Researcher: The target is a YCII-related domain-containing protein from Actinomycetes: MTSFAVHYTYADRPESLDAVRPEHRAFLRALLEAGTLLASGPLVGPSTEQPAGEDGHEGDGTPGALLLVRGRDVADVLSVLDDDPFARAGLVAHRSVRRWDPVIGPFAS

The starting binder is a nanobody: EVQLVESGGGLVQPGGSLRLSCAASGFTFEFHSMSWVRQAPGKGLEWIGRIRVLGTTEYNPSLKSLVTISRDNSKNTLYLQMNSLRAEDTATYYCARGSAGLRPSGAYGIEGLAYWGQGTTVTVSS

Here is the predicted structure of the unmutated complex.
């Protein structure tokens, strides 16, 4: 199993996000207990770097999240996260997945 | 390559019970929601239900009193338990897996099921 960094960009529906957030967090806690999730948290505030691209990713200050997820490949990670209550409710406007190979810190080796 | 192989079909009397199995390989089974679908002779596909990554289930409302879906991640196996079978439950039963992706539509139905087994035939007849 390898690790992946997942960036969510949320839909601009803050009341819906607030309504679903308890179920979303329960889902993530279950993944953490199963060893599938390593860490998760919201991305807050604008980026201090150039935008990552033209598709409205986390670099433009849009509300989002970082999730660190274990899986064999990108398809595994996307499939697990399709069950996220936020994804099921259509509240994740965009997500990107990149392999993450931690070499320093508590997730290394 | 993704492979799904159903087994456990056969002839069963009305009122009987049957458990179907689906052996999965070629992917990390525990990371994927799995579905059962059936097709009666000469009919369209009918979605039975789905079991999600963490084990919660959803069922076609018309069938939910008759079926139970479960999974054993240690054996890469999906199960369909059927009870109180009737002649109209005669069908080929398929297990299926979706493709990953953000979808605007709801959680039910056959939409998005990309990988299918060959099916196992259940005949309910006296």

Where do they meet?

Modeller: Mainly along the target's helical stretch from Ala75 to Arg88, which offers the acidic Asp76, Asp82 and Asp83. The binder's CDR1 loop lies by target Asp76 and Val80, CDR2 by Asp83, Arg88 and a second helix bearing Phe27, and CDR3 by Asp82 and the strand residue Arg95. Numbering is sequential along each chain, not an antibody scheme. All structures and effects here are computed predictions, with no binding measurements behind them.

Researcher: Taking that nanobody as the parent sequence, what does p.Gly26Phe + p.Arg52Leu + p.Ala100Gly do?

Modeller: The predicted effect is neutral, so the parent sequence stays. Binder Leu52 still rests against target Asp83 and Arg88. It gives up arginine's salt bridge to the former but also its repulsion from the latter, which may even out. Binder Phe26 finds no lasting contact, and Gly100 only grazes target Leu78 and Ser79, where alanine packs.

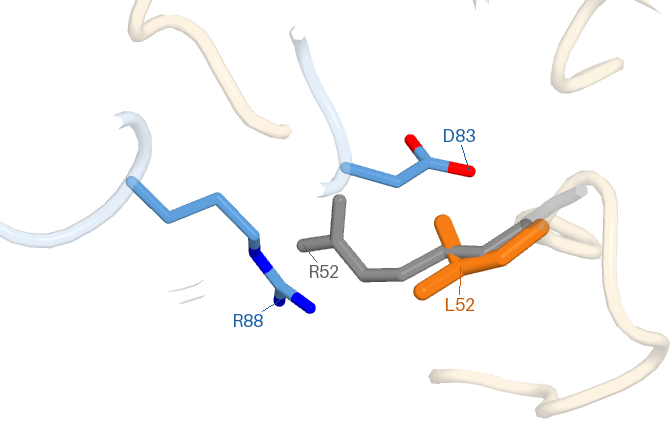
Mutation p.Arg52Leu beside target Asp83 and Arg88, with the old side chain gray, the new one orange and target residues blue. Each close-up shows one of several predicted models, with close polar atoms joined by dashes; some don't hold up in repeat predictions, and the text doesn't count them.

Researcher: What about p.Phe31Trp + p.Leu54Glu + p.Leu102Phe?

Modeller: This mutant is predicted to diminish binding sharply, and no reliable complex emerges. In the parent sequence, Phe31 nestles among target Met1, Thr36, Gly71 and Val80, while Leu54 covers the nonpolar target residues Phe27, Ala30 and Leu31. Tryptophan may be too large, or glutamate too costly to bury, but neither can be separated from the change at 102.

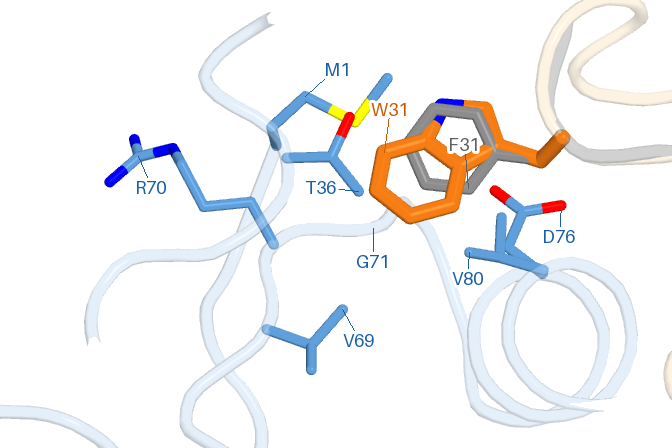
Mutation p.Phe31Trp laid onto the parent sequence's pose, near target Met1, Thr36, Arg70 and Val80.

Researcher: And p.Glu58Phe + p.Gly101Lys?

Modeller: The predicted effect is strongly negative, with the binder's placement uncertain. Phenylalanine cannot keep the salt bridge from binder Glu58 to target Arg88. Binder Gly101 hydrogen-bonds through its backbone to target Asp82, and a long side chain might disturb that close approach.

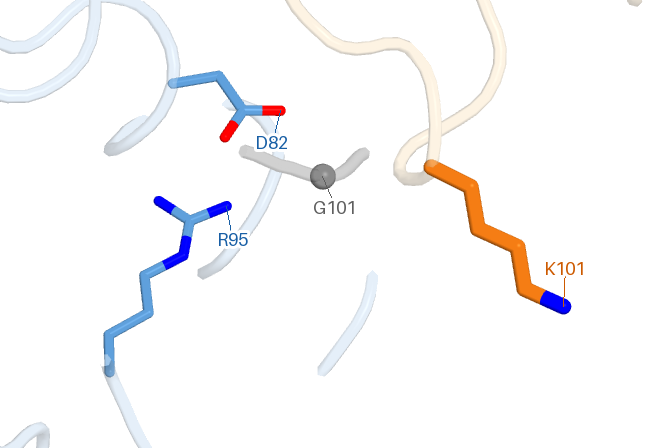
Mutation p.Gly101Lys with target Asp82 and Arg95.

Researcher: How does p.Arg52Leu + p.Leu102Ala + p.Arg103Ile fare?

Modeller: It is predicted to boost binding and becomes the parent sequence. Binder Leu52 again packs without a charge against target Asp83 and Arg88. Binder Ala102 loses leucine's contacts with target Val92, His94 and Arg95 and, like Ile103, only brushes target Asp82. Shedding positive charge near the target's arginines may help, but the contacts offer no clear explanation.

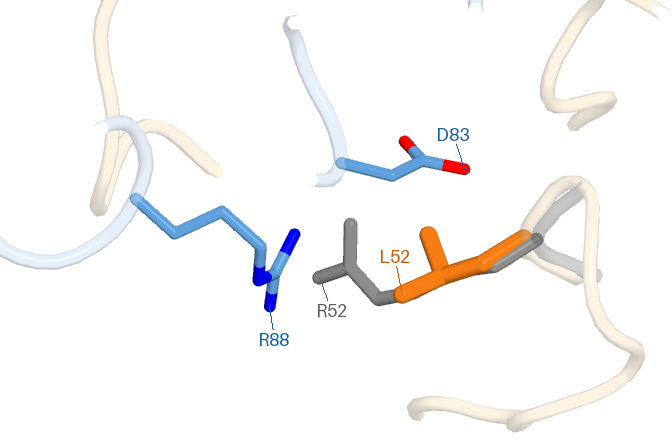
Mutation p.Arg52Leu with target Asp83 and Arg88.

Researcher: What happens with p.Val53Asn + p.Ser105Val?

Modeller: The predicted effect is negative. Binder Asn53 adds hydrogen bonds to target Asp83 and the Val80 backbone, but loses valine's packing against Val80. The new bonds may not repay the cost of stripping water from an amide. Binder residue 105 has no stable contact either way.

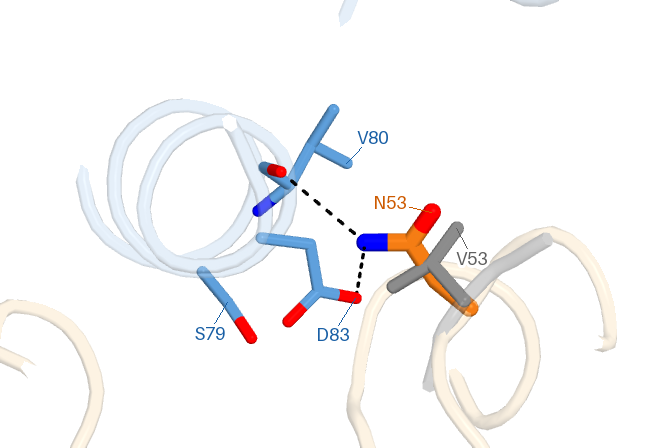
Mutation p.Val53Asn with target Ser79, Val80 and Asp83.

Researcher: And p.Thr28Glu + p.Pro104Trp?

Modeller: That pair is predicted to diminish binding greatly, leaving no dependable pose. Binder Thr28 hydrogen-bonds to target Asp76, so glutamate would probably set one acid against another. Binder Pro104 only skims target Ala87, though replacing it could reshape CDR3.

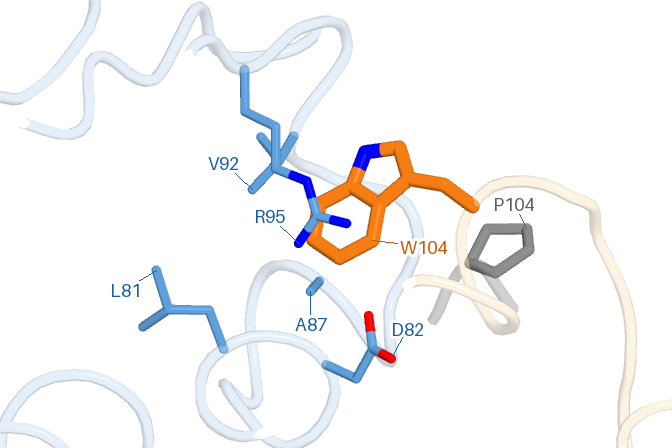
Mutation p.Pro104Trp with target Leu81, Asp82, Ala87, Val92 and Arg95.

Researcher: What does p.Leu52His + p.Glu58Tyr give?

Modeller: A strongly negative predicted effect. Binder Tyr58 loses the salt bridge to target Arg88, and His52 leans on target Phe27 instead of Arg88. The backbone hydrogen bond from binder Val53 to target Asp83 also goes, suggesting a wider disturbance of CDR2.

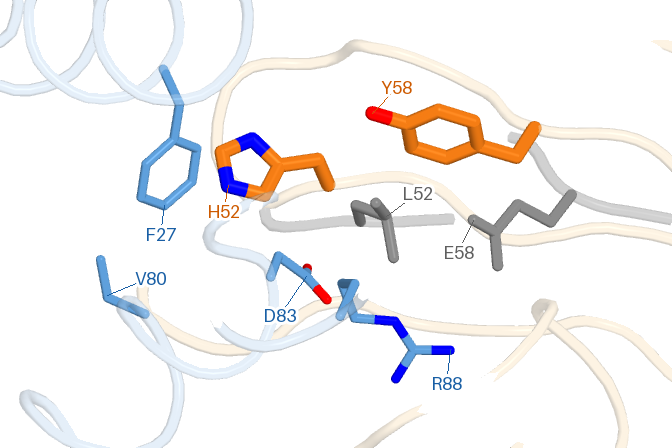
Mutations p.Leu52His + p.Glu58Tyr with target Phe27, Val80, Asp83 and Arg88.

Researcher: How about p.Ser99Lys + p.Ile110Leu?

Modeller: The predicted effect is positive, and both mutations join the parent sequence. Binder Lys99, like serine, hardly reaches target Asp82, and residue 110 stays off the interface. However, binder Ile103 gains packing against target Asp82 and Arg88, so the benefit may come indirectly, through the way CDR3 sits.

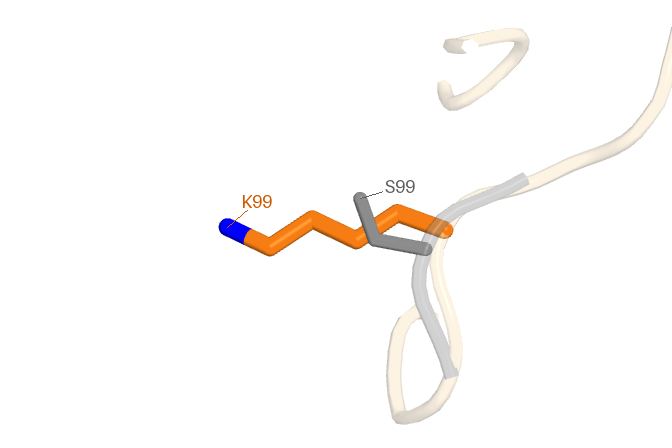
Mutation p.Ser99Lys, with no target residue near enough to draw.

Researcher: And p.Leu52Tyr + p.Ser105Glu?

Modeller: Together they are predicted to diminish binding. Binder Tyr52 keeps leucine's partners. Binder Ser105 now lies against target Arg88 in the parent sequence, and glutamate loses that contact despite its complementary charge. Binder Ile103 also leaves Arg88, and Pro104 leaves target Asp82, hinting at a displaced loop.

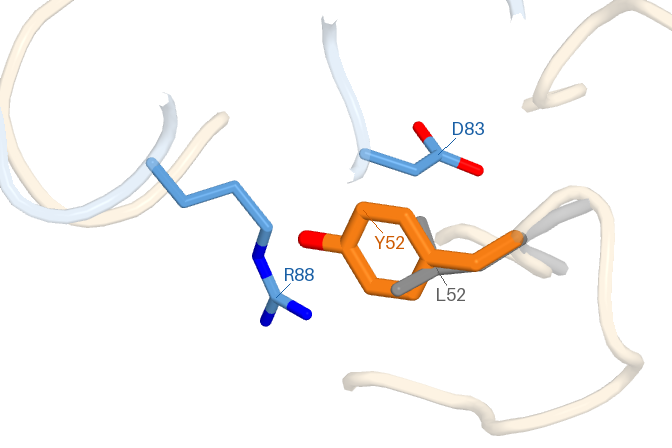
Mutation p.Leu52Tyr with target Asp83 and Arg88.

Researcher: What of p.Phe31Tyr + p.Glu58Asp?

Modeller: Here the predicted effect is negative. Binder Tyr31 adds a hydrogen bond to the target Arg70 backbone, and Asp58 keeps the salt bridge to target Arg88. Yet binder residues 102 to 104 lose contacts with target Asp82 and Arg88. The shorter acid might hold that arginine in a position less suited to CDR3.

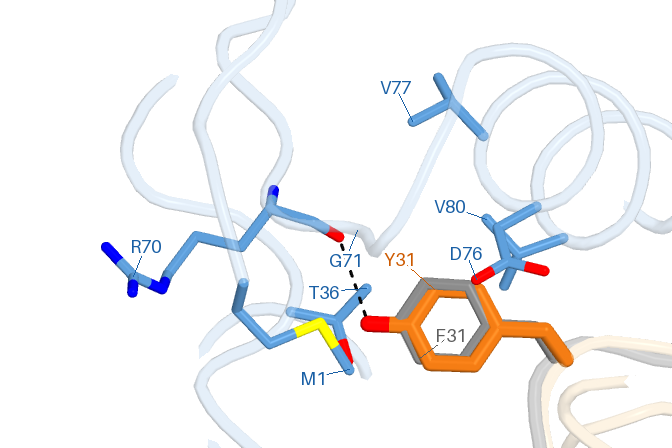
Mutation p.Phe31Tyr with target Met1, Thr36, Arg70 and Val80.

Researcher: And p.Phe31Ala + p.Pro104Gln?

Modeller: This mutant is predicted to diminish binding severely. Without its ring, binder residue 31 no longer reaches target Met1, Thr36, Gly71 or Val80, probably leaving a hollow unfilled. Binder Gln104 meets target Arg95 rather than Asp82, while Ile103 loses target Ala87 and Arg95, so both mutations may contribute.

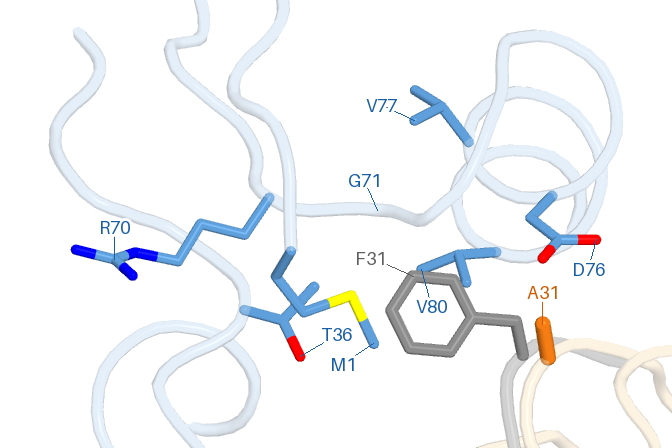
Mutation p.Phe31Ala with target Met1, Thr36, Gly71, Asp76 and Val80.

Researcher: What follows from p.Leu52Glu + p.Leu54Asn?

Modeller: The predicted effect is strongly negative, and the binder cannot be placed with confidence. Judging from the leucines' contacts, Glu52 would bring a negative charge against target Asp83, and Asn54 a polar group against target Phe27 and Ala30. Both spots plausibly prefer a hydrocarbon side chain.

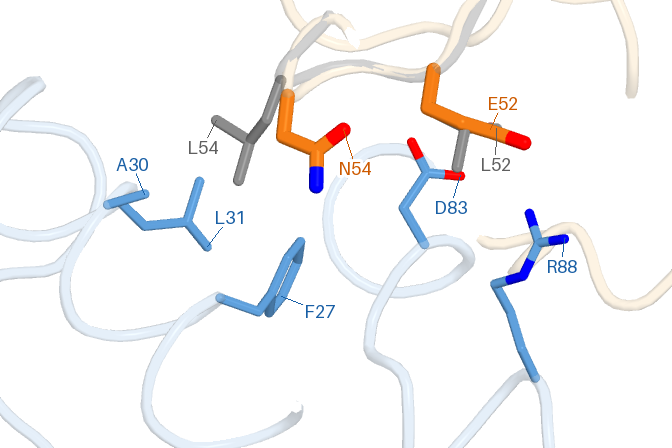
Mutations p.Leu52Glu + p.Leu54Asn laid onto the parent sequence's pose, near target Phe27, Ala30, Leu31, Asp83 and Arg88.

Researcher: How does p.Phe31Tyr + p.Gly98Pro do?

Modeller: It is predicted to boost binding and is carried forward. Binder Tyr31 keeps the ring's packing and again hydrogen-bonds to the target Arg70 backbone, although binder Ser33 loses its bond to target Asp83. Pro98 makes no lasting contact but may stiffen CDR3. Since tyrosine also appears in the weaker-ranked mutant with Asp58, it cannot take the credit alone.

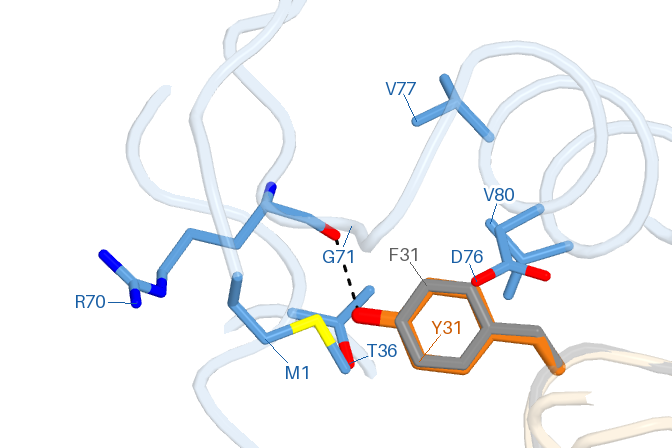
Mutation p.Phe31Tyr among target Met1, Thr36, Arg70, Gly71 and Val80.

Researcher: And p.Tyr31Phe + p.Ile103Arg?

Modeller: The predicted effect is negative. Binder residue 31 loses its hydrogen bond to target Arg70. Binder Ile103 packs against target Asp82, Ala87, Arg88 and Arg95, whereas arginine merely grazes target Val92 and Ala93, perhaps repelled by the target's arginines.

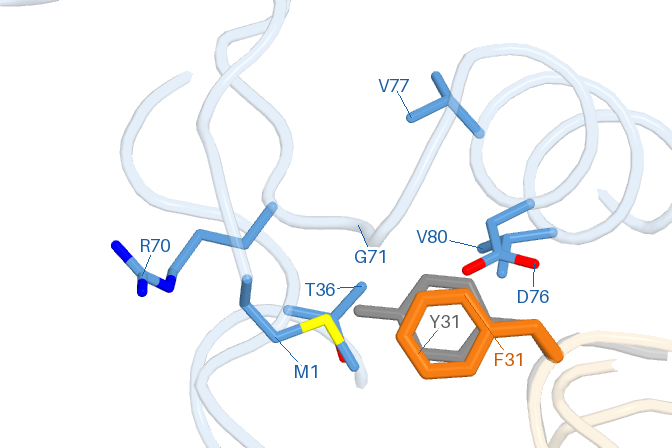
Mutation p.Tyr31Phe with target Met1, Thr36, Arg70 and Val80.

Researcher: What about p.Ile103Arg + p.Ser105Gly?

Modeller: These are predicted to diminish binding too. Binder Arg103 and Gly105 have no stable partners, and Pro104 loses its packing with target Asp82 and its backbone bond to target Arg88. Binder Tyr31 is intact this time, which points toward the shared mutation at 103, though it is never tested alone.

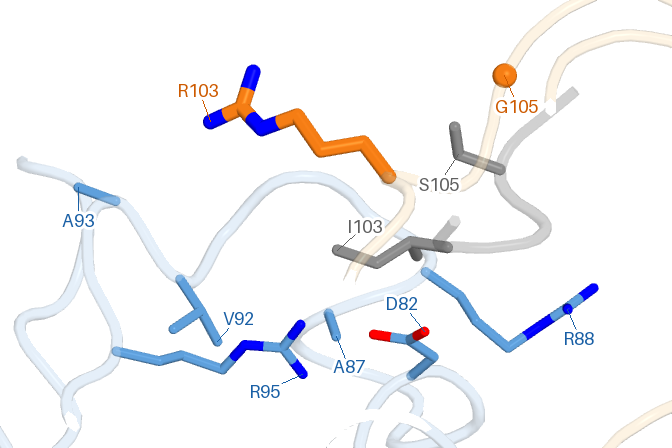
Mutations p.Ile103Arg + p.Ser105Gly with target Asp82, Ala87, Arg88 and Arg95.

Researcher: And p.Phe27Glu + p.Leu54Tyr + p.Ile103Asn?

Modeller: The predicted effect is large and negative. Binder Tyr54 keeps target Phe27 but loses Ala30, and binder Asn103 retains none of isoleucine's packing. The binder's own residue 27 only skims target Arg72 before and after, so the lost nonpolar contacts are the likelier cause.

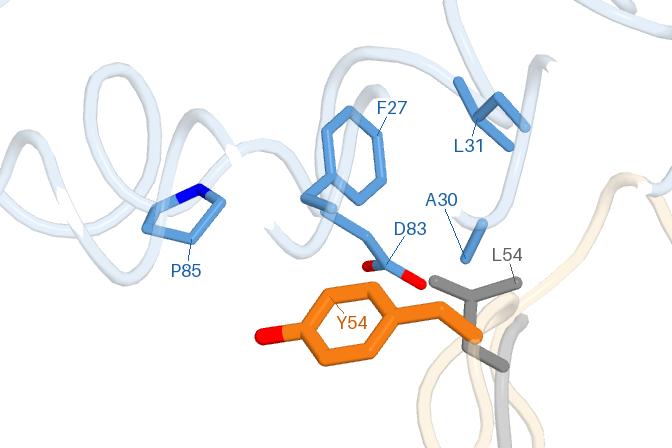
Mutation p.Leu54Tyr with target Phe27, Ala30, Leu31, Asp83 and Pro85.

Researcher: What does p.Gly106Arg + p.Tyr108Asn do?

Modeller: It is predicted to boost binding, making it the parent sequence. The contacts do not explain why. Binder Arg106 brings a like charge near target Arg88 where glycine has no contact, Leu52 stops packing against that arginine, and residue 108 remains off the interface.

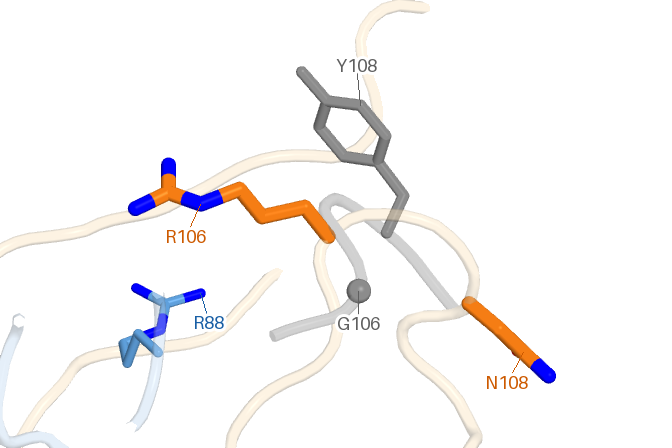
Mutations p.Gly106Arg + p.Tyr108Asn with target Arg88.

Researcher: How about p.Ser33Arg + p.Pro104Ile?

Modeller: Its predicted effect is negative. Binder Arg33 gains a salt bridge to target Asp83, which serine scarcely touches, and a bond to the Asp82 backbone, but sits near target Arg88. Meanwhile binder Ile104 loses proline's contacts with target Asp82 and Arg88, and Ile103 loses the same partners. The lost packing seems to outweigh the new polar bonds.

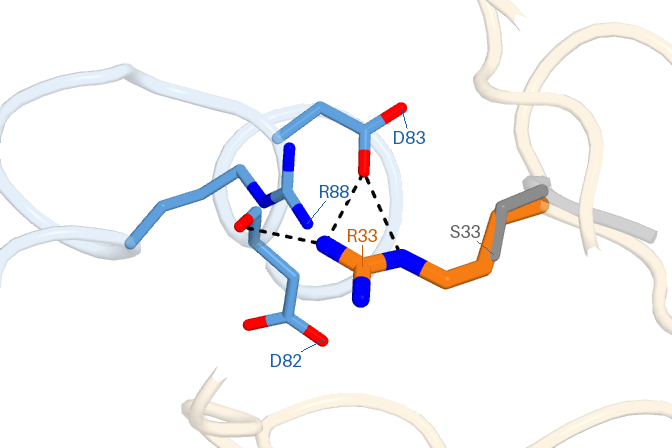
Mutation p.Ser33Arg with target Asp82, Asp83 and Arg88.

Researcher: And p.Tyr31Phe + p.Ala100Trp + p.Ile103Leu?

Modeller: That mutant is predicted to diminish binding greatly. Binder Trp100 extends alanine's contact with target Ala75 to Leu78 and Ser79, but Phe31 loses the bond to target Arg70 and Leu103 comes away from the target. Isoleucine's particular shape may matter, or the bulky tryptophan may shift the loop.

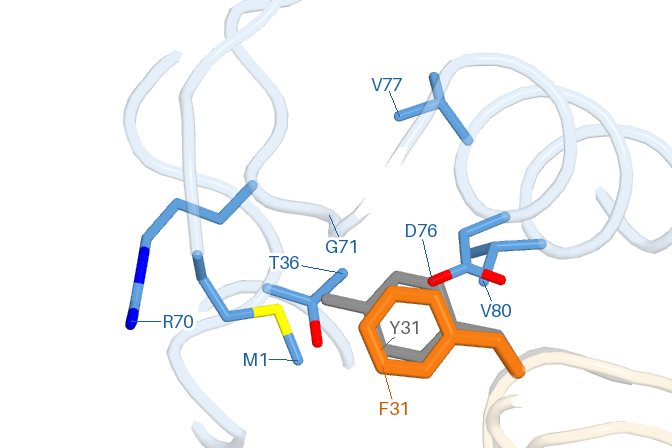
Mutation p.Tyr31Phe among target Met1, Thr36, Arg70, Gly71 and Val80.

Researcher: Which design comes out best overall?

Modeller: The one carrying p.Phe31Tyr + p.Arg52Leu + p.Gly98Pro + p.Ser99Lys + p.Leu102Ala + p.Arg103Ile + p.Gly106Arg + p.Tyr108Asn + p.Ile110Leu. Relative to the start, the predicted effect is strongly positive, and the interface is modelled with confidence.

Its sequence is: EVQLVESGGGLVQPGGSLRLSCAASGFTFEYHSMSWVRQAPGKGLEWIGRILVLGTTEYNPSLKSLVTISRDNSKNTLYLQMNSLRAEDTATYYCARPKAGAIPSRANGLEGLAYWGQGTTVTVSS

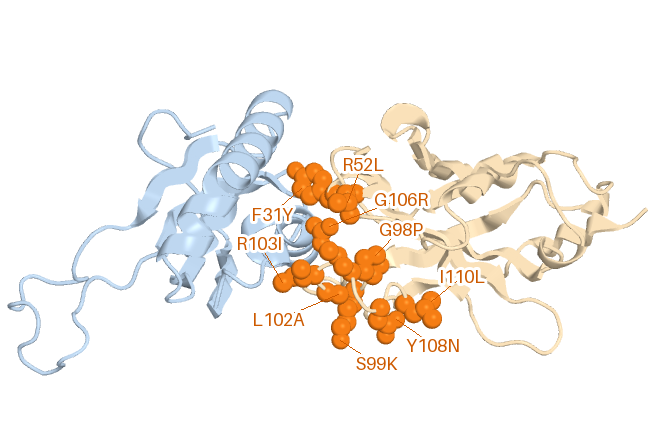
The whole final complex, with the target pale blue, the binder pale orange and side chains that differ from the start as orange spheres.

Researcher: So what does this target want from a binder?

Modeller: In CDR1, the predictions favor an aromatic ring at 31 against target Met1, Thr36, Gly71 and Val80, with tyrosine also reaching the Arg70 backbone. Binder Thr28 and His32 supply hydrogen bonds to target Asp76. In CDR2, they favor aliphatic side chains at 52 to 54, covering target Asp83, Val80, Phe27 and Ala30, and glutamate at 58 to pair with target Arg88. In CDR3, they favor small residues at 101 and 102, whose backbones bond to target Asp82, followed by Ile103 and Pro104 packed around target Asp82 and Arg88. Loop residues with little direct contact may help hold that shape.

Because the mutations come in groups, the warnings are inferences. The predictions disfavor alanine or tryptophan at 31, acids at 28 or 52 beside the target's aspartates, polar side chains at 53, 54 or 103, and aromatics at 58. They also weigh against gaining a hydrogen bond or salt bridge at the expense of the packing by binder Ile103 and Pro104.